Biochemist: The target is Cupin 2 conserved barrel domain-containing protein: MPDTSEHAHSHSTLAFGRLYADEAGESHFGALSMEMTERSFAPPAPAFWVSPMSEAARQGFLVVPAGWVGDLHPSPARMWIIVLDGEMEFQASDGERRSLVPGSALLLEDTTGKGHRSHVVGGLVATLAMVQMPAYSS

The starting design is this minibinder: ASAIIYLKDLDRGEVQMAFLPEDEDAPIDVEEDDETGDVTATVEISADFLRDNFGPLEDGLYEALVFVLYENNDGNKRSKFVSAEIEIRN

Predicted structure:
Amino acid sequence: MPDTSEHAHSHSTLAFGRLYADEAGESHFGALSMEMTERSFAPPAPAFWVSPMSEAARQGFLVVPAGWVGDLHPSPARMWIIVLDGEMEFQASDGERRSLVPGSALLLEDTTGKGHRSHVVGGLVATLAMVQMPAYSS
Amino acid sequence: ASAIIYLKDLDRGEVQMAFLPEDEDAPIDVEEDDETGDVTATVEISADFLRDNFGPLEDGLYEALVFVLYENNDGNKRSKFVSAEIEIRN
């Protein structure tokens, strides 16, 4: 069994899934990596590892009913979906599926093309945080 | 039925959102074919509707992305997506 004590000190990269559209309008799952930087926010307290900061247009929380099934659609804007409780499944138009459980985050970037489907897994409600990014997020 | 409406400004890239709660006066019609299960959703989008939900809009080209939230004939919760391109000329 590997000893992970040294690796617990380093959070130089944080990775999430993302959903994007290709030039043909098909959506796919990909990955997003964030470089984390050690920052001293409140000396003499220990530093934190912090992602690049970015602006958000709006944020909110959604309670998605048990049994919910969402129709195929593009994402209206770039947005983060973070699962706080329950489980969602997203399906890209290429057929790949991804389950999101509590603690999962997915960046929706399929703002053109066919988009994706989604549904609540199981008989339980899903609770999500949503962060909409600015339109020109460049 | 209720709806979530995103209004995407295709010239400037801004995206606004409004929630249209369930109301007998809401401009939403959902029909489900009992035999096939096919669902048709119609949302009326007028200038007054846009102003009431999004405030004054600049001239330009917009896309309305509408997520109609309904309960099907079996009592299950579903959404139906419809969209339209809209040009605003003040």

Structural biologist: Every structure and binding outcome discussed here is computed, not measured.

Biochemist: What does R78W, on the binder's sixth strand, do?

Structural biologist: Computed binding goes down. A flexible, positive side chain becomes a bulky aromatic one, but neither design settles convincingly onto the target, so contacts cannot explain the drop.

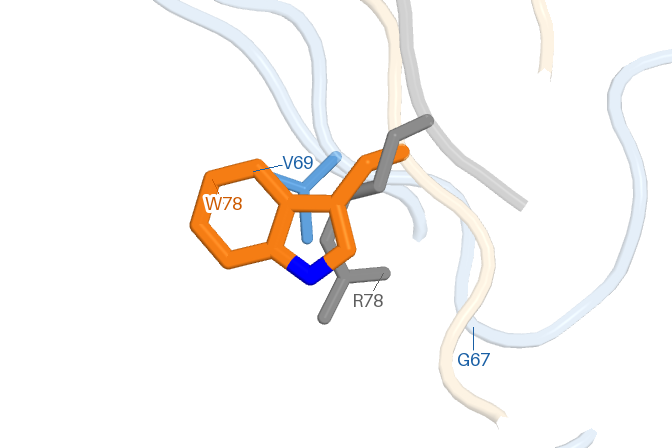
R78W near target Gly67 and Val69, with the old side chain gray, the new one orange and target residues blue. Here and below, any dashes link polar atoms that lie close in one sampled model; the description keeps to bonds found in a majority of the models.

Biochemist: What about G13H+F67L, on the second and fifth strands?

Structural biologist: The pair is predicted to be deleterious. It adds a ring at one position and removes one at the other. The binder's placement remains uncertain, and neither replacement can be singled out.

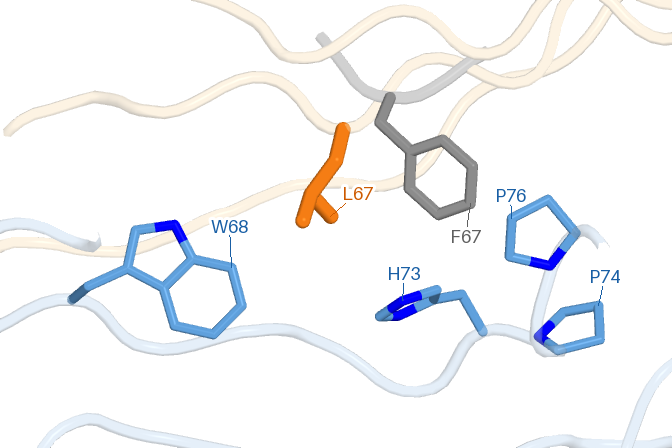
F67L with target Trp68, His73, Pro74 and Pro76.

Biochemist: And K8R+Q16E, on the first and second strands?

Structural biologist: The modelled interaction gets stronger, and this becomes the running best. Where there was no reliable placement, binder Arg8 now hydrogen-bonds to the backbone of target Thr111, and binder Glu16 forms a salt bridge with target Arg58. Arginine offers more hydrogen-bond donors than lysine, and glutamate supplies a charge that glutamine lacks. Either or both may anchor the binder.

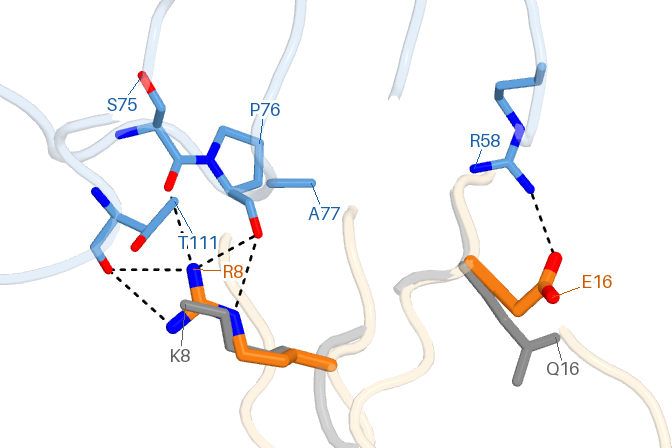
K8R+Q16E with target Arg58, Ser75, Pro76 and Thr111.

Biochemist: How does E14Q+E16L, both on the second strand, fare?

Structural biologist: It is predicted to weaken binding, and the binder's position becomes uncertain again. Binder Glu14 only grazed target Ala135, whereas Glu16 paired with target Arg58, which leucine cannot do. That lost charge pair is the likelier cause, though both residues change together.

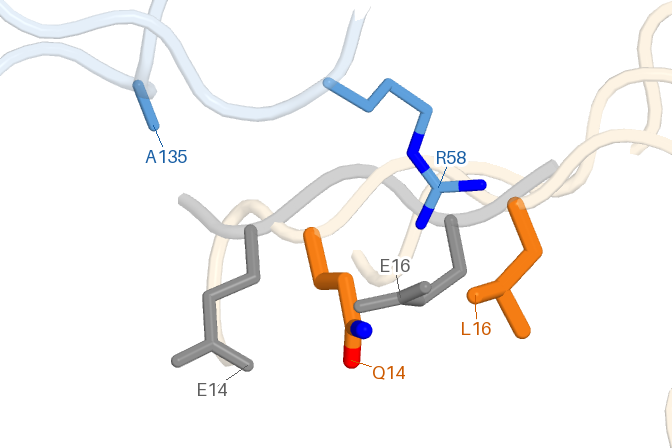
E14Q+E16L with target Arg58 and Ala135.

Biochemist: What happens with K77P, on the sixth strand?

Structural biologist: Computed binding goes up sharply, giving a new running best. Binder Lys77 lay against target Pro65 and Trp68 and made a main-chain hydrogen bond with Val69. Proline keeps all that, since its carbonyl can still accept a bond, and also touches target Gly67. Its compact, rigid ring probably fits this loop and steadies the strand, outweighing a lost hydrogen bond from binder Ser79 to the target's Asp71 backbone.

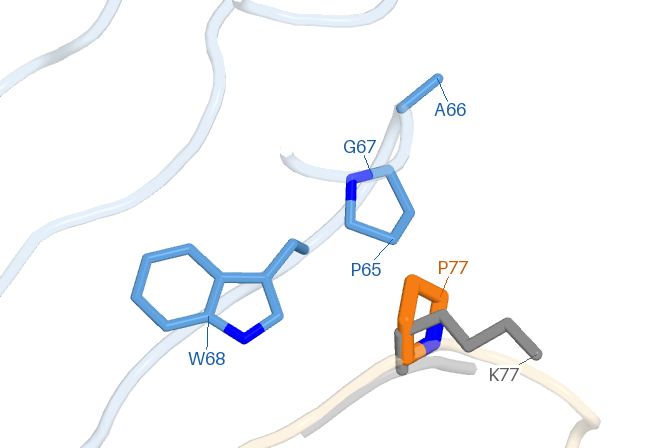
K77P with target Pro65, Ala66, Gly67 and Trp68.

Biochemist: And R78E, next door?

Structural biologist: That is predicted to be very harmful. Binder Arg78 donates a hydrogen bond to the backbone of target Gly67 and rests on Val69. Glutamate keeps the Val69 contact but cannot donate that bond. Binder Tyr6 also loses target Met79, Met17 loses target Arg58, and Ser79 loses its main-chain bond with target Asp71, suggesting that the whole binder shifts.

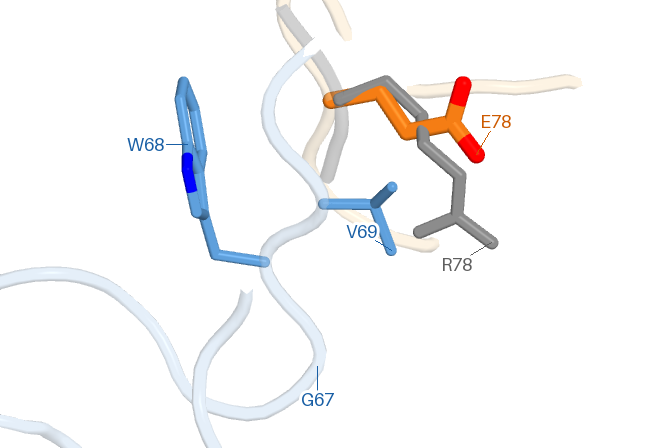
R78E with target Gly67, Trp68 and Val69.

Biochemist: What comes of G13H+F81H, on the second and sixth strands?

Structural biologist: The modelled interaction gets much weaker. Binder position 13 skims target Ala135 either way. Binder His81 keeps the backbone bond to target Asp71 and the His73 contact, and adds hydrogen bonds to Asp71 and the Leu72 backbone, but loses phenylalanine's contact with Pro74. Binder Tyr6 also leaves target Met79, and Arg8 loses a bond to the target's Ser75 backbone. Polar bonds may be poor compensation for nonpolar packing here, though His13 could contribute.

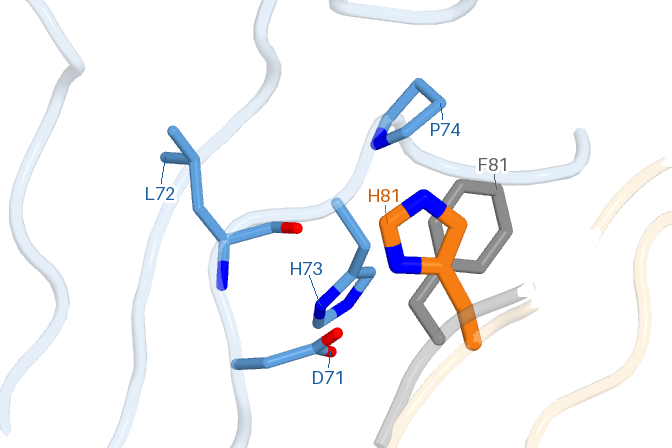
F81H with target Asp71, Leu72, His73 and Pro74.

Biochemist: How about F67S+K80L, on the fifth and sixth strands?

Structural biologist: Computed binding falls steeply, and no dependable placement remains. Binder Phe67 sat against target His73 and Pro76, while binder Lys80 formed a salt bridge with target Asp71. Serine is too small and polar to replace the ring, and leucine has no charge. Either loss could be responsible.

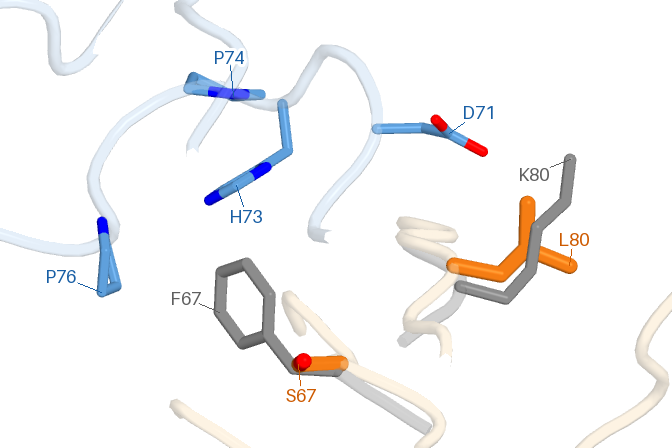
F67S+K80L with target Asp71, His73, Pro74 and Pro76.

Biochemist: What about R12T+L65F, in a loop and on the fifth strand?

Structural biologist: This variant is predicted to be beneficial and becomes the running best. Binder position 12 only brushes target Ala135, before and after. Binder Leu65 touched target Pro76, and phenylalanine reaches Pro74 as well. Aromatic faces sit well against proline rings, so that wider contact is a plausible reason, although it is not isolated from R12T.

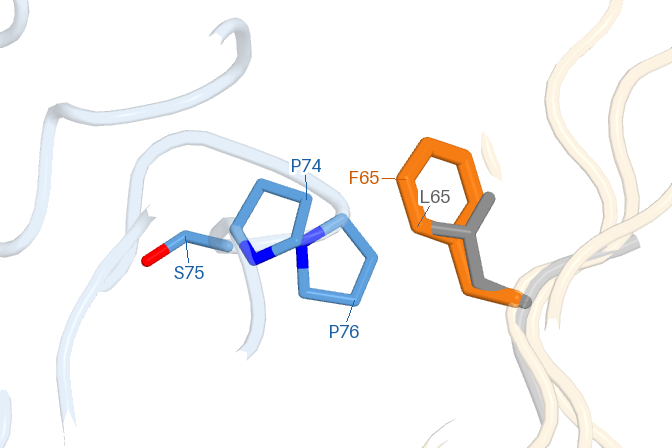
L65F with target Pro74, Ser75 and Pro76.

Biochemist: And M17V+R78Q, on the second and sixth strands?

Structural biologist: Together they are predicted to weaken binding. Binder Val17 still leans on target Arg58, as methionine did. Binder Gln78, however, loses arginine's bond to the target's Gly67 backbone and only grazes Gly67, Trp68 and Val69. Glutamine can donate hydrogen bonds but may be too short here; a cost from valine is also possible.

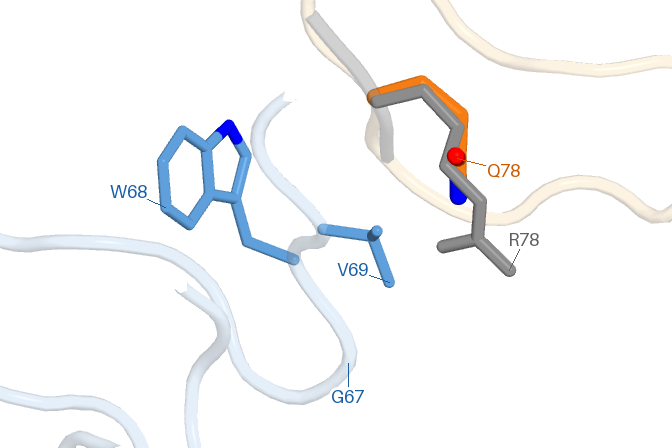
R78Q with target Gly67, Trp68 and Val69.

Biochemist: What does E16V do on the second strand?

Structural biologist: Computed binding goes down. The salt bridge with target Arg58 gives way to a glancing contact, and binder Arg8 loses its bond to the target's Ser75 backbone. As a single replacement, this supports the inference from the leucine variant that position 16 needs its negative charge.

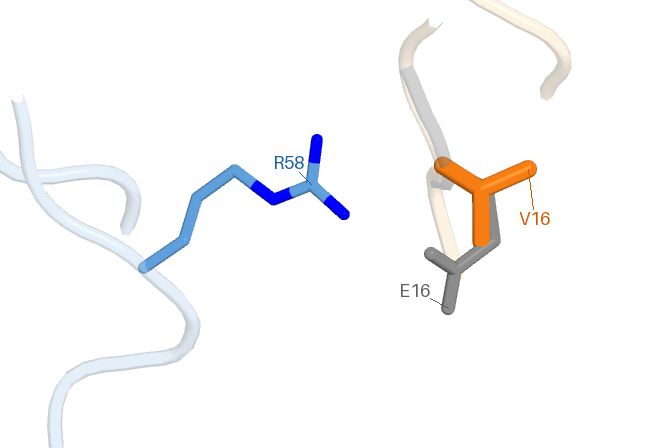
E16V with target Arg58.

Biochemist: How does Y6R+F67Y, on the first and fifth strands, turn out?

Structural biologist: It is predicted to be strongly deleterious, leaving the binder without a well-defined position. Binder Tyr6 covered target Pro76 and Met79, and binder Phe67 met target His73 and Pro76. Putting a charge and a hydroxyl against this largely nonpolar patch may be costly, but their effects cannot be separated.

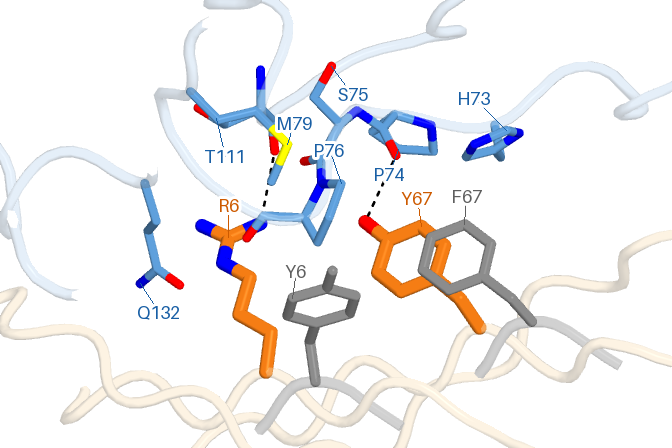
Y6R+F67Y with target His73, Pro74, Pro76 and Met79.

Biochemist: And E14D+R78E, on the second and sixth strands?

Structural biologist: The modelled interaction becomes far weaker. Binder Asp14 skims target Ala135 as glutamate did. Binder Glu78 again lacks the bond to target Gly67, and makes only faint contact with Trp68 and Val69. Binder Lys80 gains packing against target Asp71, but Tyr6, Arg8 and Ser79 lose contacts with target Met79, Ser75 and Trp68, respectively. R78E alone was predicted to be very harmful, so it probably dominates.

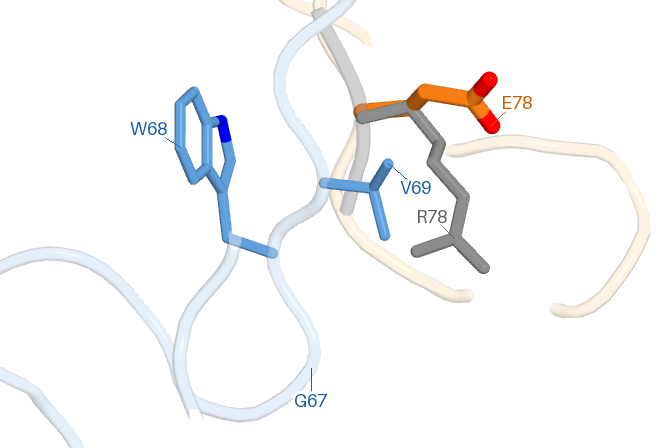
R78E with target Gly67, Trp68 and Val69.

Biochemist: What about G13K+F81Y, on those same strands?

Structural biologist: The pair is predicted to be neutral, so the running best stays. Binder Lys13, like glycine, just brushes target Ala135. Binder Tyr81 keeps the backbone bond to target Asp71 and contact with both His73 and Pro74, probably because it retains the six-membered ring that histidine lacks. Binder Arg8's bond to target Ser75 disappears without evident cost.

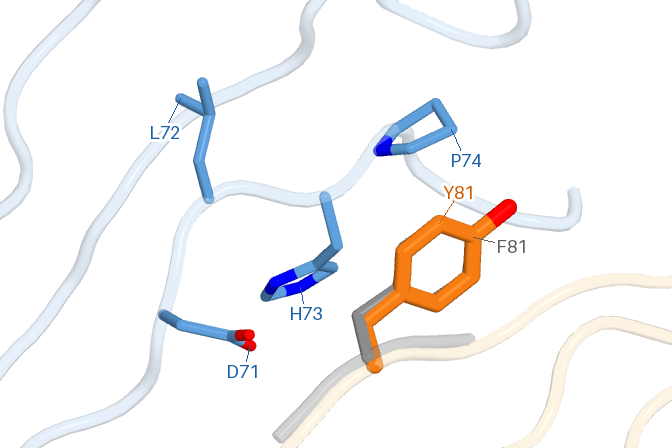
F81Y with target Asp71, Leu72, His73 and Pro74.

Biochemist: And E71K+F81Y, on the fifth and sixth strands?

Structural biologist: Computed binding hardly moves, and neither replacement is kept. Binder position 71 has no lasting contact with the target with either charge, which may be why the reversal is tolerated. Tyr81 again preserves phenylalanine's contacts, and Arg8 again lets go of target Ser75.

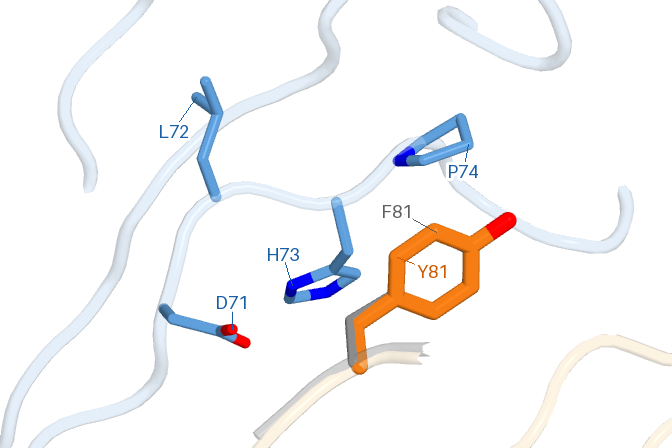
F81Y with target Asp71, Leu72, His73 and Pro74.

Biochemist: What happens with Y6F, on the first strand?

Structural biologist: It is predicted to be harmless, with no gain to carry forward. Without the hydroxyl, binder Phe6 still rests on target Pro76 but loses Met79, and Arg8's bond to target Ser75 goes too. The ring against Pro76 seems to be the useful part.

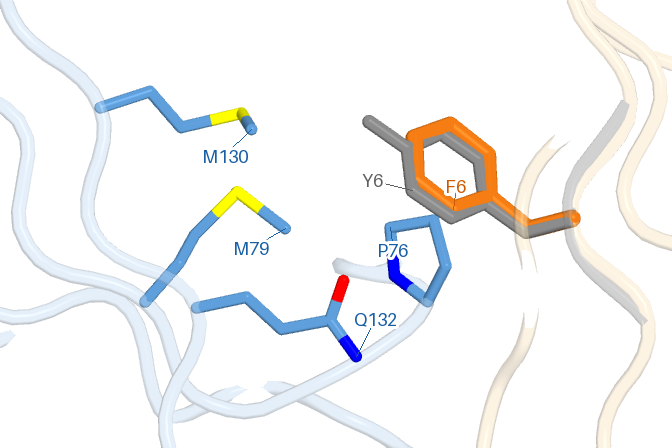
Y6F with target Pro76, Met79, Met130 and Gln132.

Biochemist: And G13K alone, on the second strand?

Structural biologist: The modelled interaction is about the same. Either residue only grazes target Ala135, and binder Arg8's bond to target Ser75 again proves dispensable. This position appears to have room for a long side chain but little use for it.

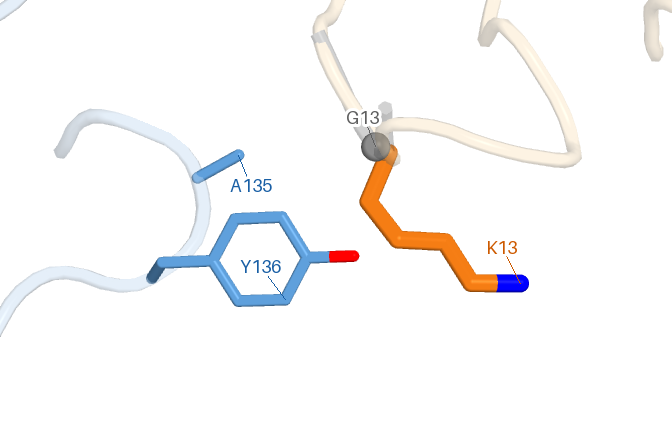
G13K with target Ala135 and Tyr136.

Biochemist: Which design is best overall?

Structural biologist: The one carrying K8R+Q16E, K77P and R12T+L65F. Its predicted binding is far stronger than the starting design's, and its interface is modelled with confidence.

Its sequence is: ASAIIYLRDLDTGEVEMAFLPEDEDAPIDVEEDDETGDVTATVEISADFLRDNFGPLEDGLYEAFVFVLYENNDGNPRSKFVSAEIEIRN

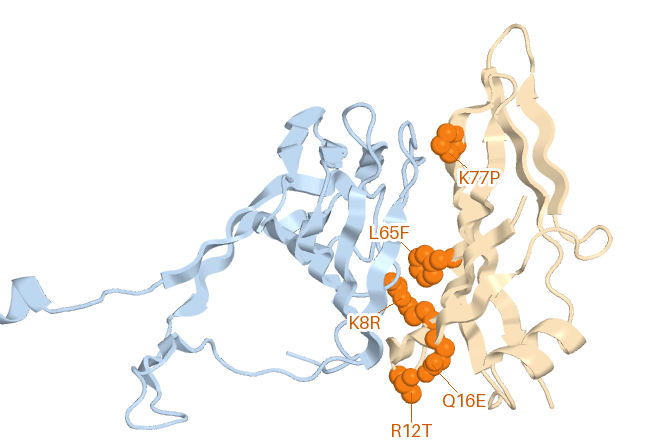
The whole final complex, with the target pale blue, the binder pale orange and side chains that differ from the start as orange spheres.

Biochemist: So what does this target want from a binder?

Structural biologist: The predictions favor a strand running along the target's loop from Pro65 to Pro74, with main-chain hydrogen bonds to Val69 and Asp71. On that binder strand, they favor compact Pro77, a long donor in Arg78 for the target's Gly67 backbone, Ser79 against target Trp68, and positive Lys80 opposite target Asp71.

They also favor aromatic rings over target His73, Pro74 and Pro76: phenylalanine at binder positions 65 and 67, and phenylalanine or tyrosine at 6 and 81. Binder Glu16 supplies the negative partner for target Arg58, with Met17 alongside and Val15 hydrogen-bonding through its backbone to target Arg58 and Gln132. Binder Arg8 reaches the target backbone at Pro76 and Thr111.

The predictions argue most directly against an acid at binder position 78 or a nonpolar residue at 16. Paired replacements also caution against small, charged or more polar substitutes in the aromatic cluster, apart from tyrosine at 81. Lysine at binder position 13 or 71 appears to offer nothing.